# Editing a minibinder against an ArnR1-like winged helix domain

The starting design was a 66-residue, three-helix minibinder set against an ArnR1-like winged helix-turn-helix domain-containing protein from Nitrososphaerota. All structures and binding outcomes here were computed, not measured.

Target sequence: MKYRSRTDIFASILQSANNPKGVGITTIMYKSFLSHYQLKKYLSIMLENDLIKLEAEEHLYKITEKGLRFLQLFSNINELIDTTKEYNI

Starting binder: NEEEEEEEKKAIMKSLKKKLERLSKEKGSNEPAIIELILDMYEDLSAEEVAQIAPRVAEEFKKALQ

This is the structural model for those sequences.
């Protein structure tokens, strides 16, 4: 049984919000499989750290440039982890 | 034994955290949340696996700060 790490959840939220026009909170909830309460807690942290931004007039979330760099870093580190596990068998 | 491996892993993770913090400060950036997220990715890895990837992770983090 696999458990989703906090980092996996952050990446999922950012991927869900990776739309040039932004996405609403309900769409993020659906795509990330999070309750409204859980998602608001993660979004609070992500907003504070400039990984995502809220376009308040439209109530849409957009990934920031910093958030995009985090997603790239996340992907690259996962590749390193996967490669290392293959060679340690 | 598992206690010795866990202590070795903790030492490696602590060293990696300090290196990432140093890299962040050198670039004029303060990324404590991103560093903690990176460290969370290693929760299920062995001490040997963490030791093998730690220098490569530091290099990827350095690239991301550009």
């Amino acid at each position: 049984m696999k458990y989703r790490s906090r980092t996996d959840i952050f990446a999922s939220i950012l991927q869900s919000a990776n739309n040039p026009k932004g996405v609403g909170i309900t769409t993020i909830m659906y795509k990330s499989f999070l309750s409204h309460y859980q998602l608001k807690k993660y979004l609070s942290i992500m907003l504070e750290n400039d990984l995502i931004k809220l376009e308040a007039e439209e109530h849409l979330y957009k990934i920031t440039e910093k958030g995009l760099r985090f997603l790239q870093l996340f992907s690259n580190i996962n590749e390193l982890i996967d490669t290392t596990k293959e060679y340690n068998i | 034994n598992e206690e010795e491996e866990e202590e070795e892993k903790k030492a490696i993770m602590k060293s990696l955290k300090k290196k990432l913090e140093r890299l962040s400060k050198e670039k004029g950036s303060n990324e404590p949340a991103i560093i903690e997220l990176i460290l969370d990715m290693y929760e299920d890895l062995s001490a040997e696996e963490v030791a093998q990837i730690a220098p490569r992770v530091a290099e990827e983090f350095k690239k991301a700060l550009q």

The binder's second helix laid Ile34, Leu37, Ile38 and Met41 across a largely hydrophobic target surface that included Phe10, Phe70, Phe74 and Ile77. Its third helix ran alongside the target's last helix, from target Arg69 to Thr84. Binder Glu31 and Asp40 formed salt bridges with target Lys66 and Arg6, respectively. Each round edited the baseline, meaning the best design so far.

## Round 1

L37M + Y42K left predicted binding about the same. In the binder's second helix, Met37 kept target Phe10 but gave up leucine's contacts with target Thr7 and Phe70, while Lys42 lost tyrosine's contact with target Ile81. Those contacts seemed dispensable here, and the baseline stood.

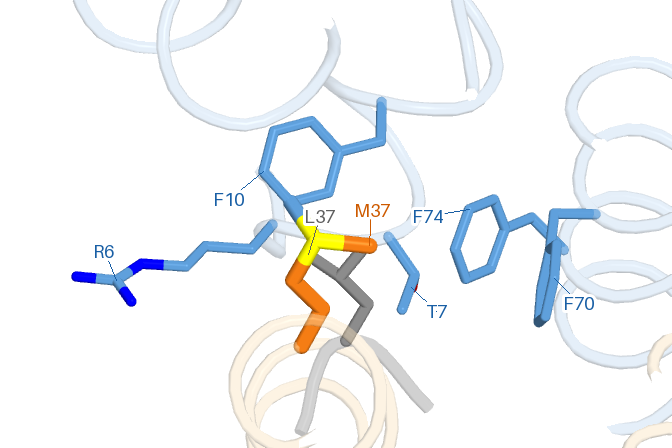
L37M near target Thr7, Phe10 and Phe70, with the old side chain gray, the new one orange and target residues blue. Only one of the repeated predictions is pictured each time, with dashes for its possible hydrogen bonds; only those that persist from model to model count as bonds in the text.

## Round 2

V57Q + A64E made the design far less likely to bind, by the model. Binder Val57 had rested on target Ile77, and Ala64 on target Leu73. The edited design had no reliable pose, so its contacts could not be read. Larger polar groups plausibly suited these hydrophobic spots poorly.

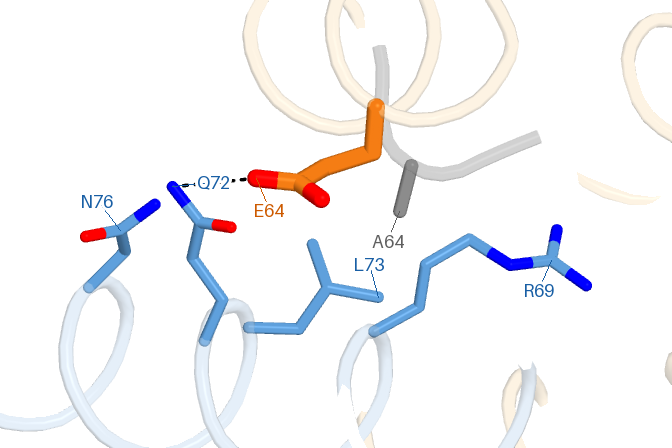
A64E with target Arg69, Gln72, Leu73 and Asn76.

## Round 3

Y42M + E48K was strongly favored by the calculation and became the baseline. Binder Met42 gave up tyrosine's contact with target Ile81, and position 48, in the third helix, had no lasting target contact before or after. Elsewhere, binder Ile34 reached target Phe10, Ala64 reached target Phe70 and Gln52 hydrogen-bonded to target Thr84, while Leu37 and Ile38 lost some packing. The binder may have settled differently, but the contacts did not clearly explain the gain.

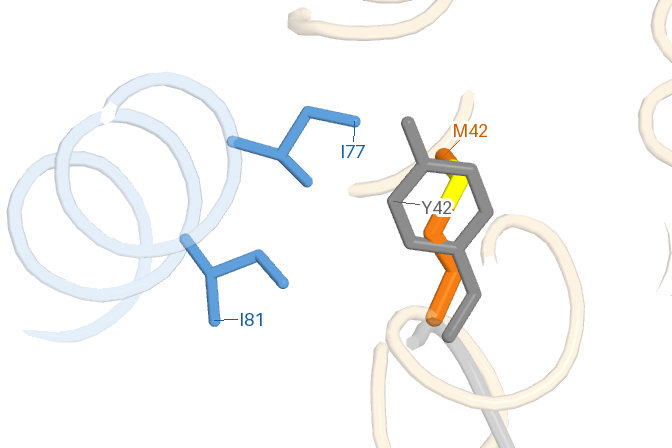
Y42M beside target Ile77 and Ile81.

## Round 4

I38D + A64V was predicted to diminish binding sharply. Binder Asp38 put a carboxylate against target Leu73 and Ile77, where isoleucine had offered a nonpolar surface to the latter. Val64 lost alanine's backbone hydrogen bond to target Arg69 and its contact with target Phe70. An unpaired charge among hydrocarbons was a likely cost, though crowding at 64 may have contributed.

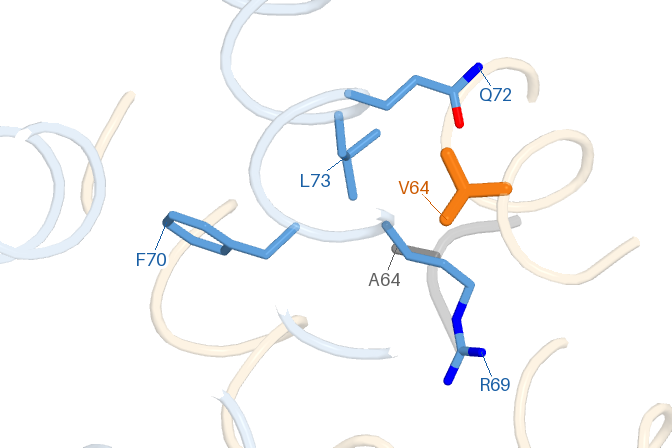
A64V among target Arg69, Phe70, Gln72 and Leu73.

## Round 5

I34L + L45E was expected to hurt. Binder Leu34 kept target Phe70 but traded target Phe10 for Asn49 and Leu51. In the binder loop after the second helix, Glu45 still touched target Ile81 and turned leucine's packing on target Lys85 into a salt bridge. That pairing evidently did not offset the altered hydrophobic fit.

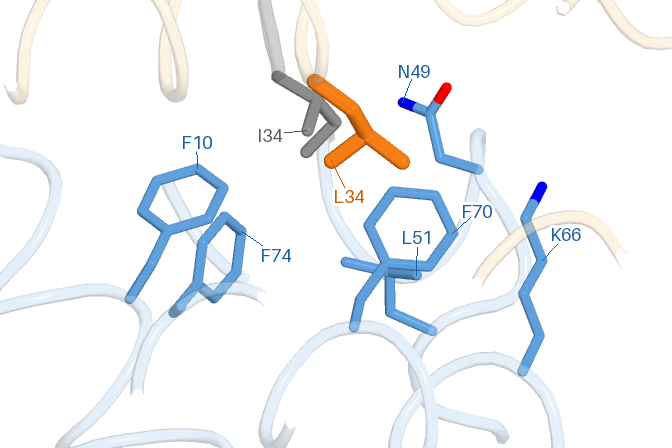
I34L near target Phe10, Asn49, Leu51 and Phe70.

## Round 6

The calculation heavily disfavored I34P + L65F. Binder Pro34 touched only target Asn49, leaving target Phe10 and Phe70, and proline can also distort a helix. Near the binder's C-terminus, Phe65 failed to keep leucine's contact with target Phe70. Losing cover on these aromatic rings probably mattered.

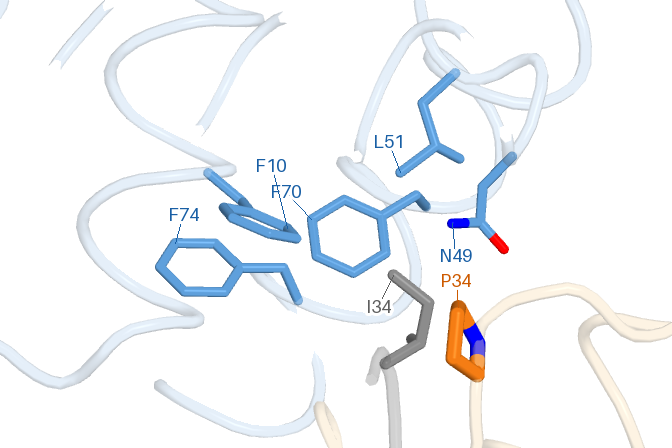
I34P near target Phe10, Asn49 and Phe70.

## Round 7

With D40M + M41L, the model found binding much less likely. Binder Met40 could lie against target Arg6 but could not replace aspartate's salt bridge. Leu41 retained target Thr7 and Ile77 but fell short of Phe74 and Asn78, which the longer methionine had reached. Either loss could have been responsible.

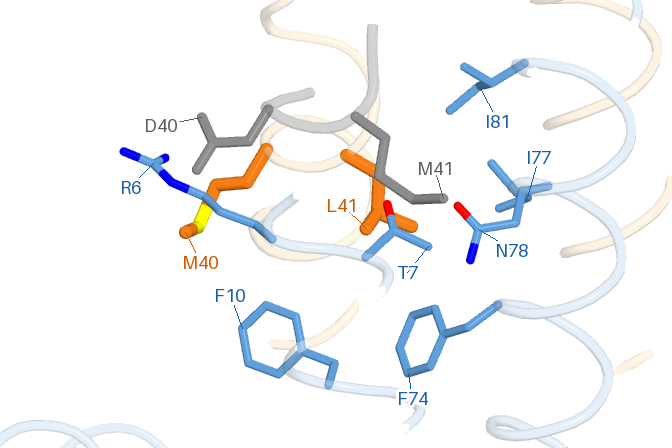
M41L and D40M with target Arg6, Thr7, Phe74, Ile77 and Asn78.

## Round 8

A33L + M41Q was predicted to boost binding greatly, and both edits were carried forward. Binder Ala33 had touched only target Ile45, whereas Leu33 also reached target Phe10 and Asn49. Gln41 preserved methionine's packing on target Thr7, Phe74 and Ile77, and added hydrogen bonds to target Asn78 and the Phe74 backbone. Leucine seemed to fill spare room while glutamine satisfied polar groups, although their contributions could not be separated.

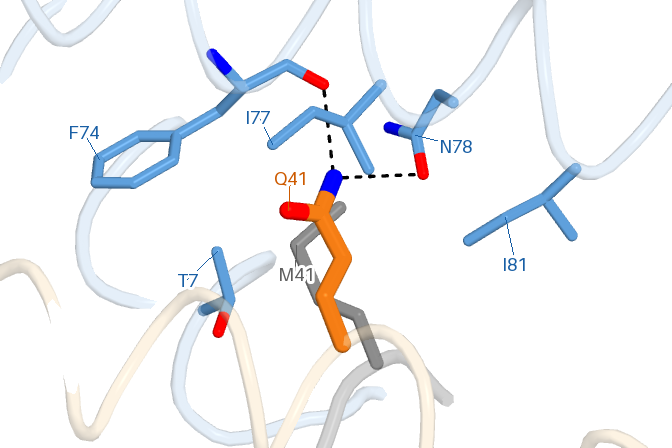
M41Q among target Thr7, Phe74, Ile77 and Asn78.

## Round 9

M42L + R56K made no real difference to the prediction, so the baseline stayed. Binder Leu42 picked up target Ile81, which methionine had not held. Lys56 lay on target Leu80 as arginine had, presumably because both have a long aliphatic stem. The salt bridge from binder Glu49 to target Lys85 disappeared without evident cost.

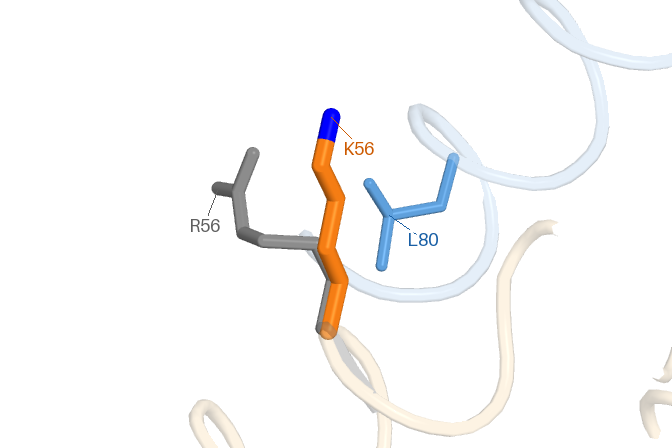
R56K beside target Leu80.

## Round 10

E49R + A64Q was disfavored by the calculation. Binder Arg49 exchanged the salt bridge with target Lys85 for hydrogen bonds to target Thr84 and the Leu80 backbone. Gln64 kept the backbone hydrogen bond to target Arg69 but moved off Phe70 toward Gln72. Binder Leu33 also lost target Phe10, suggesting that a larger residue at 64 might have unsettled the wider fit.

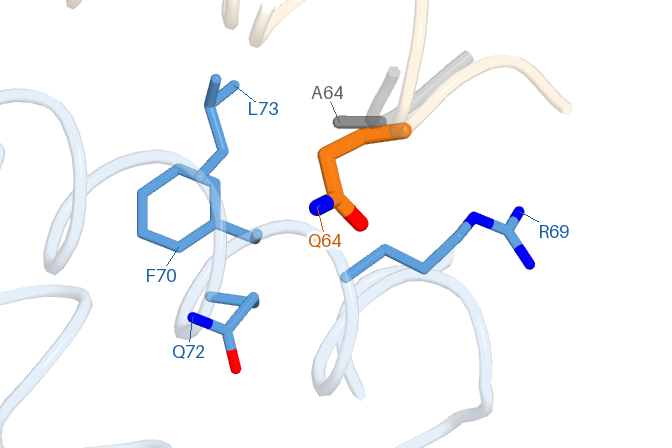
A64Q with target Arg69, Phe70, Gln72 and Leu73.

## Round 11

L33M + E49M lowered the modelled likelihood of binding. Binder Met33 kept target Ile45 and Asn49 but missed Phe10, perhaps fitting less snugly than branched leucine. Met49 lay along target Ile81, Thr84 and Lys85 without glutamate's salt bridge. Since that bridge had been expendable in round 9, position 33 was the likelier cause.

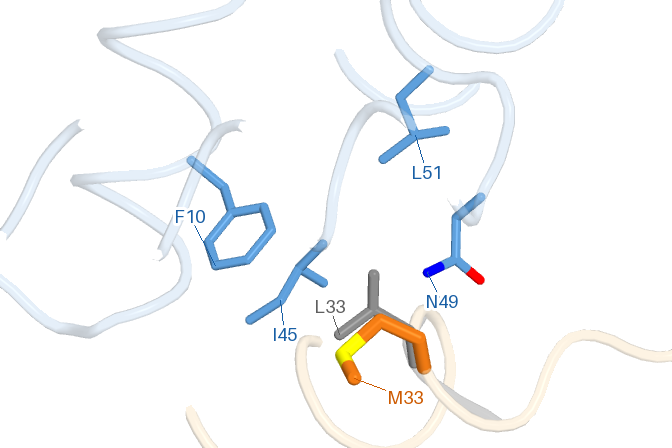
L33M near target Phe10, Ile45 and Asn49.

## Round 12

The calculation was indifferent to L23I + I38V, and neither edit was kept. Binder position 23, in the first helix, stayed clear of the target. Val38 held target Ile77 but no longer reached Leu73. Set beside Asp38 in round 4, this suggested that nonpolar character mattered more there than length.

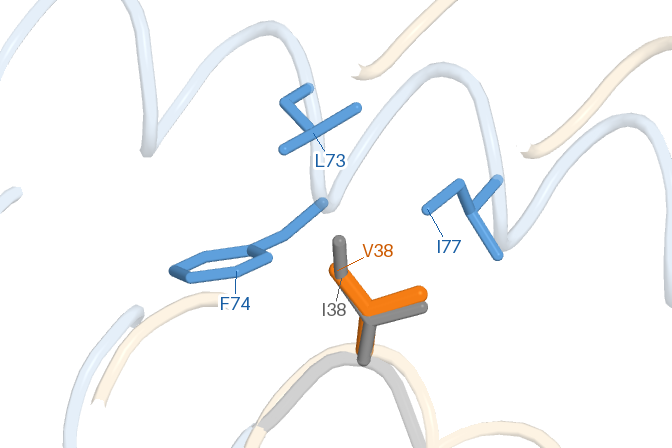
I38V near target Leu73, Phe74 and Ile77.

## Round 13

E31G + L33K was expected to hurt badly. In the loop before the binder's second helix, Gly31 made a backbone hydrogen bond to target Asn49 but lost glutamate's salt bridge with target Lys66 and its packing on Phe70. Lys33 retained only target Ile45, bringing a charge to a spot that leucine had filled against Phe10. Both changes plausibly weakened this end of the interface.

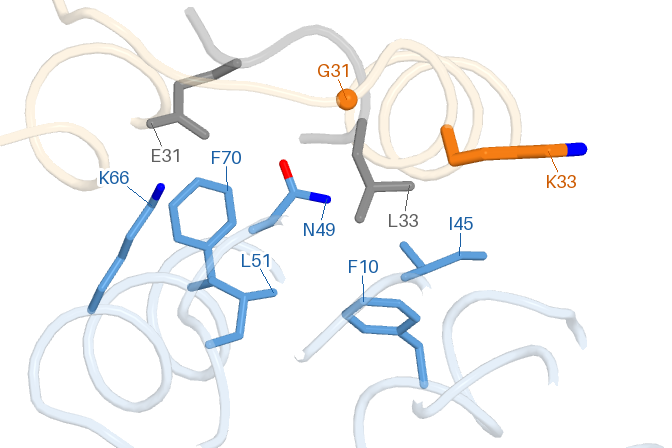
L33K and E31G with target Phe10, Ile45, Asn49, Lys66 and Phe70.

## Round 14

S15A + R56K was predicted neither to help nor to hurt, leaving the baseline in place. Binder position 15, in the first helix, had no persistent target contact with either residue. Lys56 again took over arginine's contact with target Leu80, consistent with either stem serving.

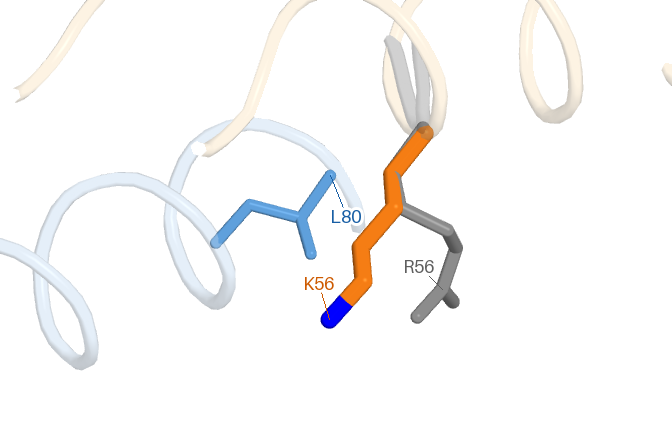
R56K next to target Leu80.

## Round 15

E5D + S24A left the design about as likely to bind, by the model, and was not adopted. Both sites lay in the binder's first helix, away from the target. Binder Glu31 slipped off target Phe70 and Glu49 lost its bridge to target Lys85, so these contacts appeared to come and go cheaply.

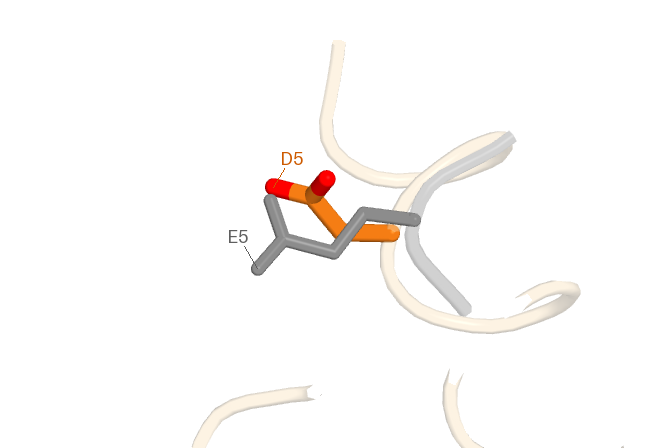
E5D, with no target residue close enough to be drawn.

## Round 16

L37E + Q66N was predicted to diminish binding. Binder Glu37 kept leucine's packing on target Thr7, Phe10 and Phe74 and formed a salt bridge with target Arg6, but binder Asp40 lost its own. Terminal Asn66 swapped glutamine's packing on target Arg69 for a backbone hydrogen bond. The bridge had merely changed hands, probably at the price of placing a charge beside aromatic rings.

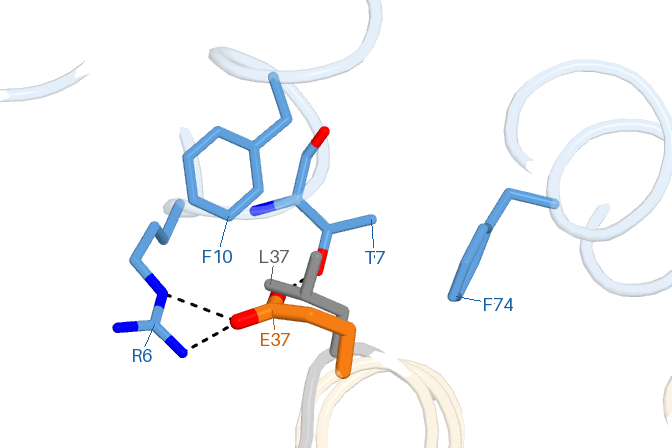
L37E among target Arg6, Thr7, Phe10 and Phe74.

## Round 17

E31R + Q41W was strongly disfavored by the calculation. Binder Arg31 replaced the salt bridge to target Lys66 with a positive charge near both Lys66 and Arg69. Trp41 packed broadly and hydrogen-bonded to target Asp8, but lost glutamine's bonds to target Asn78 and the Phe74 backbone. Repulsion, excess bulk or both could have accounted for the drop.

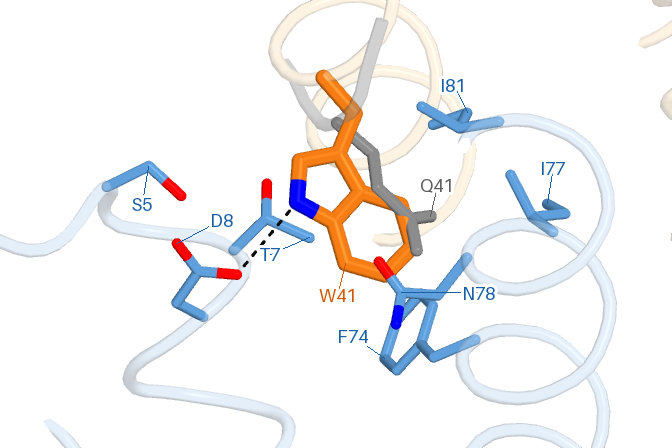
Q41W with target Thr7, Asp8, Phe74, Asn78 and Ile81.

## Round 18

The model rated E36Q + L37S less likely to bind. Binder Gln36 lost glutamate's salt bridge with target Arg6, and Asp40 lost its bridge too. Little Ser37 touched target Thr7 and Phe70 but relinquished leucine's hold on Arg6, Phe10 and Phe74. The design seemed to have shed both charge pairing and hydrophobic cover.

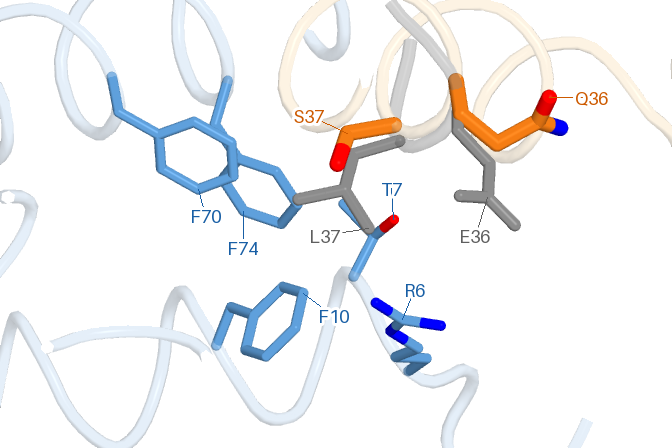
L37S and E36Q near target Arg6, Thr7, Phe10 and Phe74.

## Round 19

D40T + I53S brought a steep fall in predicted binding. Binder Thr40 lost the salt bridge with target Arg6 and only grazed target Ser5 and Thr7. In the third helix, Ile53 had nestled against target Leu80, Ile81 and Thr84, whereas serine scarcely reached Leu80 and Thr84. It probably left a gap, though the two edits could not be disentangled.

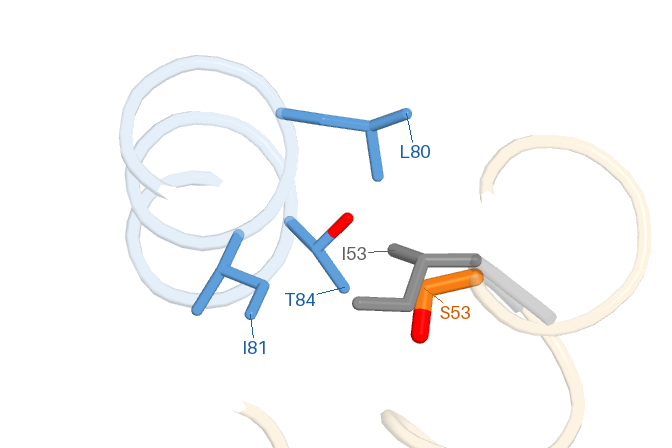
I53S beside target Leu80, Ile81 and Thr84.

## The best design

The round 8 design, carrying A33L + M41Q + Y42M + E48K, was the best overall. It was predicted to be far more likely to bind than the start, with a confidently modelled interface.

Final binder: NEEEEEEEKKAIMKSLKKKLERLSKEKGSNEPLIIELILDQMEDLSAKEVAQIAPRVAEEFKKALQ

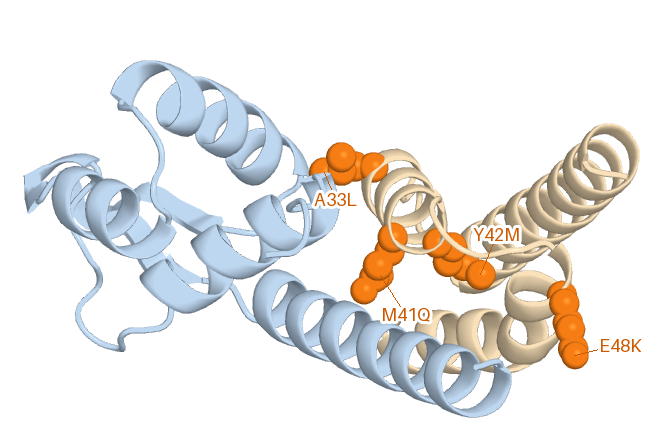
The final complex, with the target pale blue, the binder pale orange and side chains that differ from the start shown as orange spheres.

## What this target wants

Because the edits came in pairs, preferences at single positions were inferences. The predictions favored a nonpolar strip on the binder's second helix: Leu33, Ile34, Leu37 and Ile38, covering target Phe10, Phe70, Phe74 and Ile77. Methionine at 37 and valine at 38 were tolerated. Beside this strip, they favored binder Gln41, which both packed and hydrogen-bonded around target Phe74 and Asn78.

On the third helix, the favored designs kept Ile53 and Val57 against target Leu80, Ile81 and Ile77, with a small Ala64 by target Leu73. At the rim, they kept acidic binder residues: Glu31 for target Lys66, and Glu36 and Asp40 for target Arg6. Binder positions 42 and 56 and the tested first-helix sites allowed conservative swaps.

The calculations disfavored designs with charges or proline in the nonpolar strip, serine at binder position 37 or 53, leucine or tryptophan at 41, anything tried in place of Ala64, or no acid at 31 or 40.